Client: The site we are looking at has a lone tryptophan, set in a loop. The target is the [ribosomal protein bS18]-alanine N-acetyltransferase of Pseudomonadota, and the starting design is an 88-residue helical minibinder.

Target sequence: MRSMGLADVDAVLAIEQAVQPYPWTRGNFSDALSGGYRCMVDEAGGVIVSYAVLMPVLDEAELLTIGVAASRQRQGLGRTMLAAQMRWASANNMRRIFLEVRVSNLPAIAWYRKTGFIEIGARRGYYRNAQGCEDALVMACDLIDENLGRDHG

Starting design: EEDLKDLSEKMLREVERYKDALGRYARRYGFDDNPAIKAARKALEELEEQIREEKSEKQLRRLRRKMFRLFRKFREEIKELKEELERQ

Consultant: That tryptophan is the target's W24. The site also takes in tyrosine-bearing loops and strands with both hydrophobic and acidic side chains, and the binder meets it with its first and third helices. Every structure and change in binding here is computed, and none is measured. Each round modifies the parent, meaning the best design so far.

Client: The first round makes two substitutions in the binder, R to K at position 28 and F to A at position 68. What happens?

Consultant: R28, on the first helix, lies against the target's like-charged R95. F68, on the third, covers the target's D31, G35 and Y37. The pair is predicted to be severely damaging. K28 stays by R95 and gains a salt bridge to D59, while A68 only grazes G35. Losing the ring is a plausible cause, though this round cannot separate the substitutions.

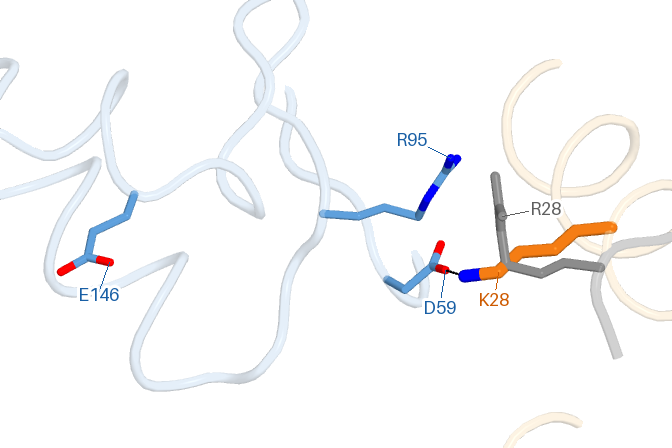
R to K at position 28 near the target's D59, R95 and E146, with the old side chain gray, the new one orange and target residues blue. Here and below, any dashes link polar atoms that lie close in one sampled model; some don't hold up in repeat predictions, and the text doesn't count them.

Client: What about E to D at position 14 with Y to F at position 18?

Consultant: Both are on the first helix. E14 hydrogen-bonds to the target's Y37 and touches M55, and Y18 rests on V57. The result is expected to be a stronger binder and becomes the parent. D14 and F18 keep those contacts, and the binder's R17 now reaches M55. A shorter acid and a ring without its hydroxyl may suit this hydrophobic patch, but neither can be credited alone.

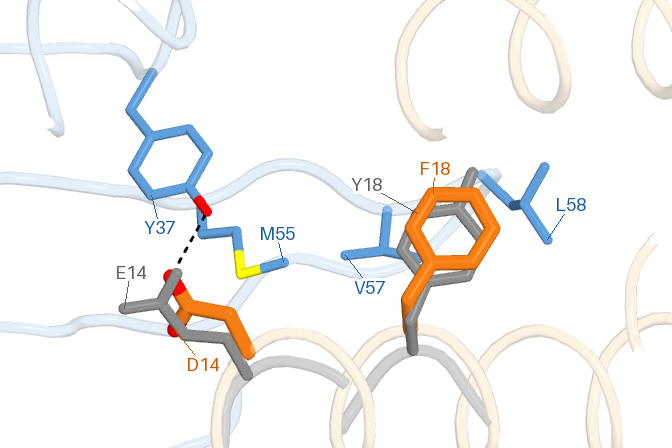
E to D at position 14 and Y to F at position 18, with the target's Y37, M55, V57 and L58.

Client: And F to M at position 68?

Consultant: That replaces the ring lying across the target's D31, G35 and Y37. The predicted effect is negative. M68 still touches G35 and Y37 but loses D31, although the binder's R61 and R64 make new polar contacts there. Glycine leaves the target's backbone exposed, and a flat ring probably covers it better than a flexible chain.

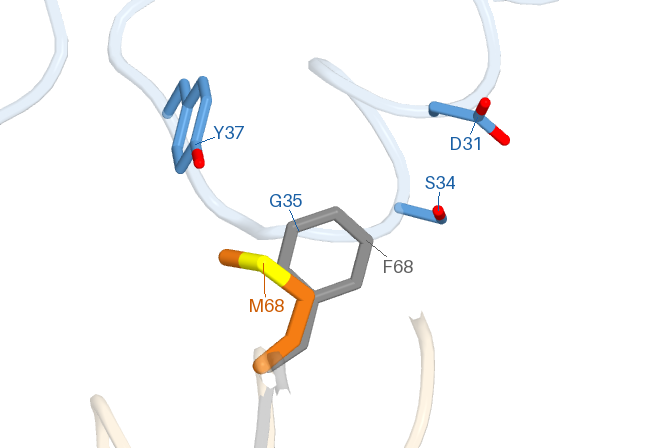
F to M at position 68, with the target's D31, S34, G35 and Y37.

Client: How does D to F at position 20 fare?

Consultant: D20, on the first helix, forms a salt bridge with the target's R123. The substitution is predicted to be tolerated, with no gain, so the parent stays. F20 leans on the same arginine, and that contact may make up for the lost charge pair.

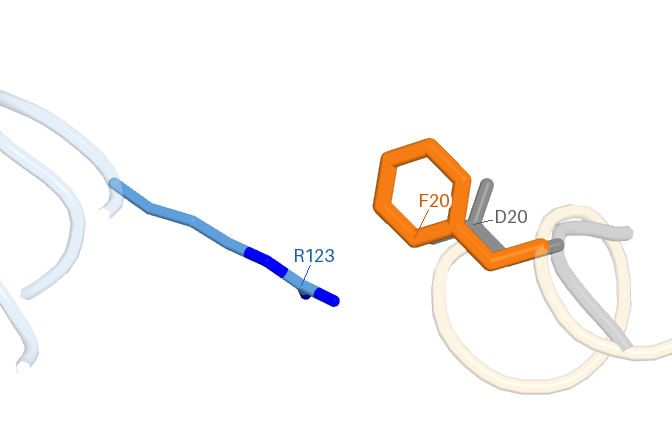
D to F at position 20, beside the target's R123.

Client: Next is R to Q at position 75.

Consultant: From the third helix, R75 hydrogen-bonds to the backbone of the target's P56. This is computed to be favorable, and Q75 joins the parent. The glutamine settles against V57 and L58 and hydrogen-bonds to the L58 backbone. The binder's K79 also reaches L58, and its D6 bonds to N28. A shorter, neutral side chain likely fits this hydrophobic stretch better while still satisfying a backbone group.

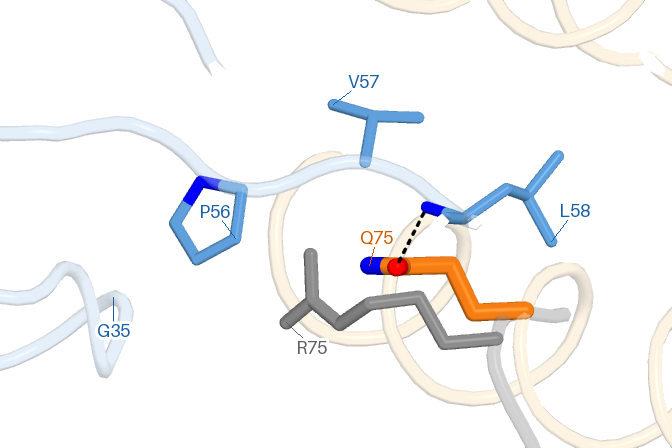
R to Q at position 75, with the target's G35, P56, V57 and L58.

Client: Suppose we make D to L at position 14?

Consultant: D14 touches the target's M55 and Y37, hydrogen-bonding to the latter. This variant is expected to be a much weaker binder. L14 contacts M55 and L64 but lets go of Y37, and the binder's K10 comes away from W24 and N28. Both glutamate and aspartate can bond to the tyrosine, so that polar link appears to matter more than extra hydrophobic surface.

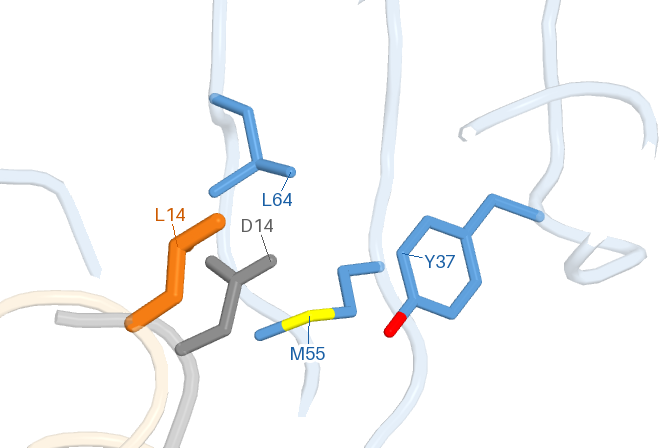
D to L at position 14, with the target's Y37, M55 and L64.

Client: What does R to K at position 28 do alone?

Consultant: In this parent, R28 lies against the target's R95 and forms salt bridges with D59 and E60. The predicted effect is neutral, and R28 stays. K28 remains beside R95 without the bridges, so they seem dispensable. This points to the alanine at position 68 as the problem in the first round, albeit on a different parent.

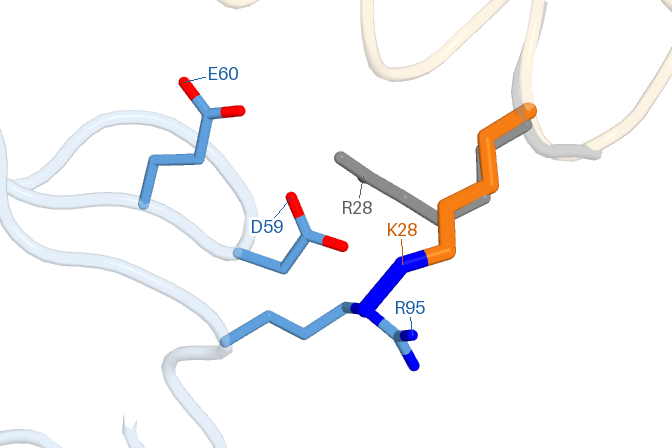
R to K at position 28, with the target's D59, E60 and R95.

Client: And E to D at position 9?

Consultant: E9, early in the first helix, has a salt bridge to the target's R128. Shortening it is computed to make little difference, so it is not adopted. D9 hardly reaches R128, which suggests that this loop contact contributes little.

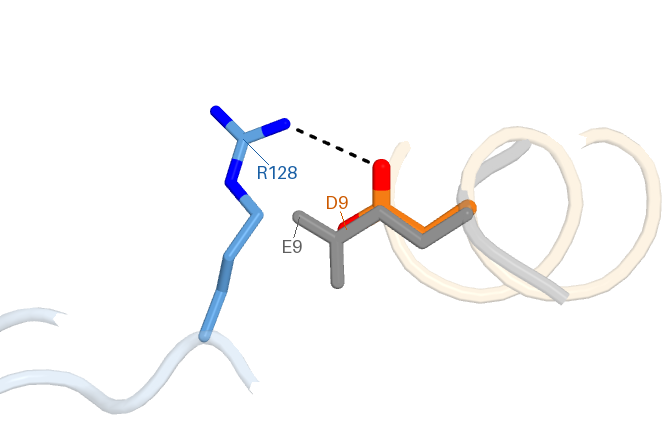
E to D at position 9, near the target's R128.

Client: Is R to K at position 72 any help?

Consultant: R72, on the third helix, just brushes the target's S34. The variant is expected to bind about as well as the parent, which stands. K72 has no lasting contact with the target, but there is presumably little to lose.

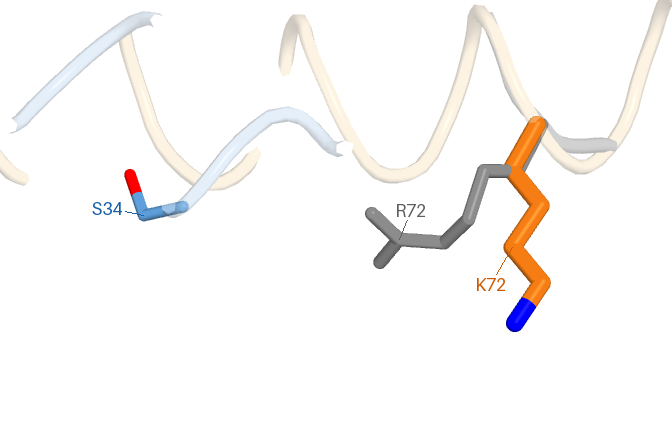
R to K at position 72, near the target's S34.

Client: Now take R to F at position 41 together with K to R at position 79.

Consultant: R41, on the second helix, has no regular partner on the target, while K79, on the third, rests against L58. The pair is predicted to be tolerated without benefit, and neither is kept. F41 finds no partner either, and R79 retains L58, probably because either long side chain can lie along a leucine.

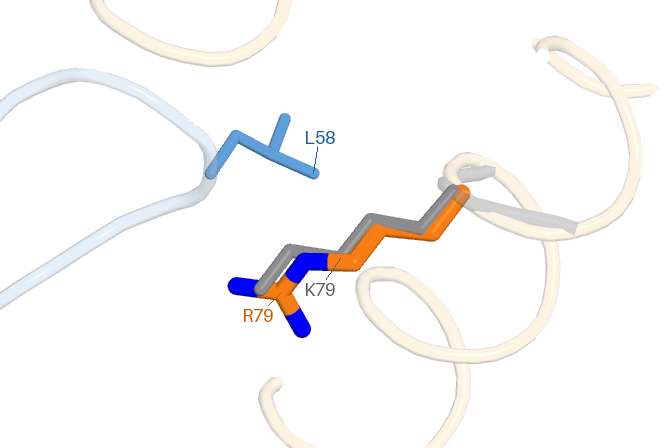
K to R at position 79, beside the target's L58.

Client: What of D to T at position 20 and L to P at position 22?

Consultant: D20 pairs with the target's R123, and L22, also on the first helix, touches L58. Together the substitutions are computed to be highly unfavorable. T20 hydrogen-bonds to R123, P22 meets V57 instead of L58, and the binder's D14 loses Y37. Proline lacks the backbone hydrogen a helix needs, and position 20 accepts phenylalanine, so proline is the likelier cause, though it is not tested alone.

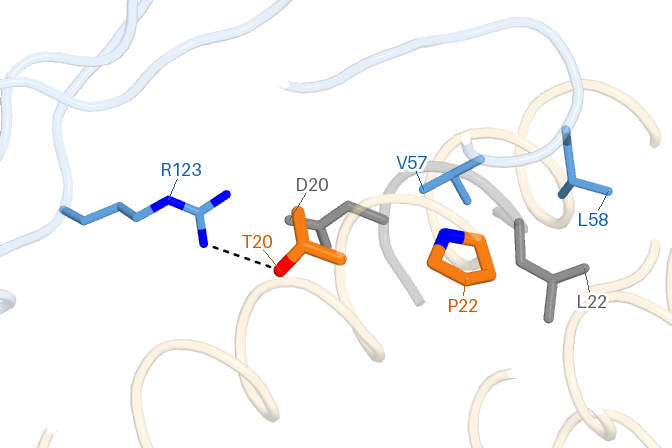
L to P at position 22 and D to T at position 20, with the target's V57, L58 and R123.

Client: How about K to F at position 10?

Consultant: K10, on the first helix, lies against our tryptophan, W24, and the target's N28. Predicted binding is essentially unchanged, so K10 remains. F10 touches the same residues, suggesting that a ring or lysine's carbon chain can serve here, although the binder's D6 and R17 lose hydrogen bonds to N28 and Y126, respectively.

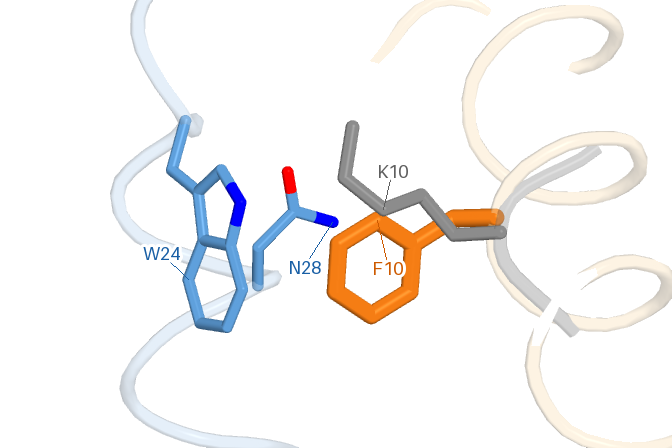
K to F at position 10, with the target's W24 and N28.

Client: And R to N at position 65?

Consultant: R65 is on the third helix and does not consistently touch the target. The predicted effect is negligible, and the parent is retained. N65 makes no firm contact either, which likely explains it.

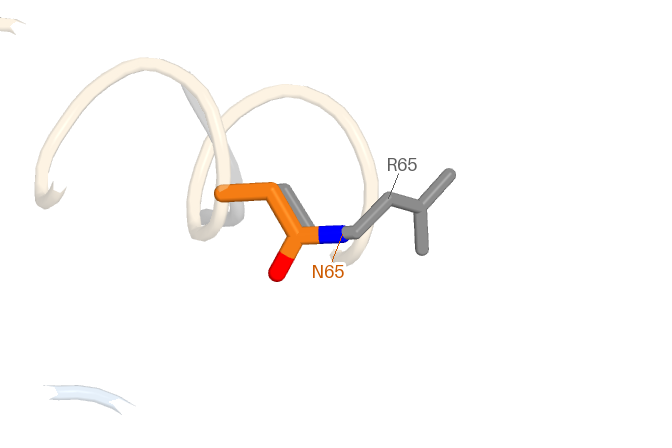
R to N at position 65, with no target residue close enough to draw.

Client: What follows from R to H at position 24?

Consultant: The binder's R24, on the first helix, lies against the target's F98 and forms a salt bridge with E60. The predicted effect is strongly negative. H24 scarcely meets E60 and loses F98, and farther off the binder's E9 separates from R128. Histidine is shorter and mostly uncharged, so it probably supplies neither the reach nor the charge needed.

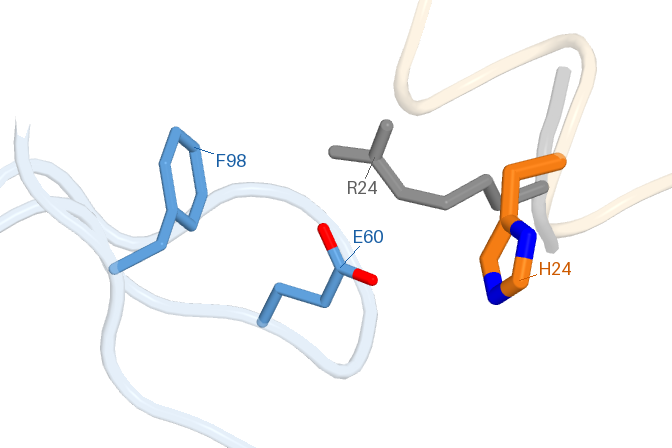
R to H at position 24, with the target's E60 and F98.

Client: What about S to K at position 8?

Consultant: S8, on the first helix, has no stable contact with the target. The substitution is computed to be neutral and is left out. K8 also stays clear, so the added charge apparently finds nothing to act on.

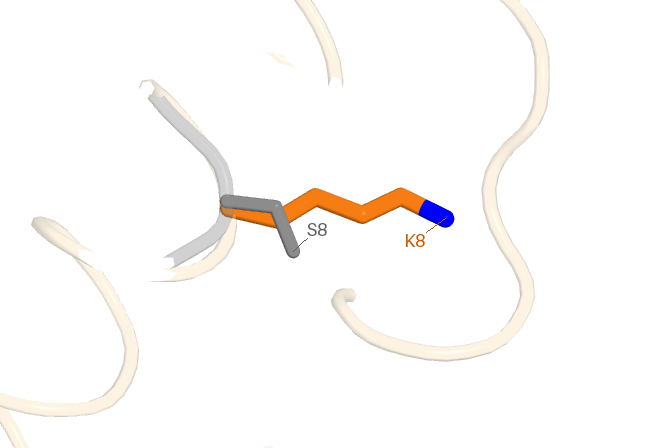
S to K at position 8, with no target residue close enough to draw.

Client: And R to D at position 17 with F to Y at position 18?

Consultant: R17 forms salt bridges with the target's E62 and E100, touches M55 and L64, and hydrogen-bonds to Y126. F18 rests on V57. This design is expected to be a weaker binder. D17 keeps the Y126 bond and pairs with R123, but puts a negative charge beside both glutamates, while Y18 still touches V57. Repulsion is a likely cause, although the restored hydroxyl may share the blame.

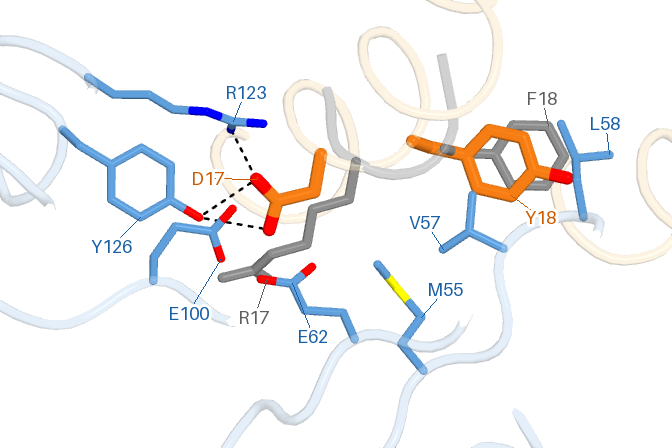
R to D at position 17 and F to Y at position 18, with the target's M55, V57, L58, E62, E100, R123 and Y126.

Client: Which design comes out best overall?

Consultant: The one carrying E to D at position 14, Y to F at position 18 and R to Q at position 75. It is expected to be a stronger binder than the start, and its interface is modelled with confidence.

Final design: EEDLKDLSEKMLRDVERFKDALGRYARRYGFDDNPAIKAARKALEELEEQIREEKSEKQLRRLRRKMFRLFRKFQEEIKELKEELERQ

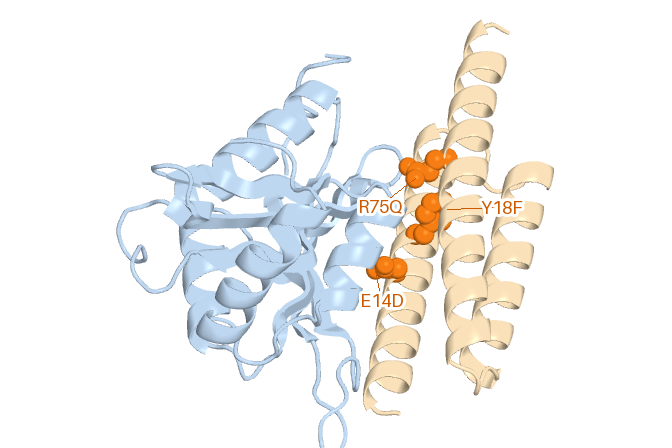
The whole final complex, with the target pale blue, the binder pale orange and side chains that differ from the start as orange spheres.

Client: So what does this target want from a binder?

Consultant: On the first helix, the predictions favor an acid at position 14 that hydrogen-bonds to the target's Y37, and arginine at 24 to reach E60 and F98. From paired substitutions only, they also favor arginine at 17 facing E62 and E100, and phenylalanine at 18 on V57. On the third helix, they favor an aromatic ring at 68 over G35 and Y37, and glutamine at 75 against V57 and L58. Binder positions 8, 9, 10, 20, 28, 41, 65, 72 and 79 each accept at least one alternative with no predicted gain. The predictions argue against leucine at 14, histidine at 24 and giving up the ring at 68, and, less directly, against an acid at 17 or a proline within the first helix.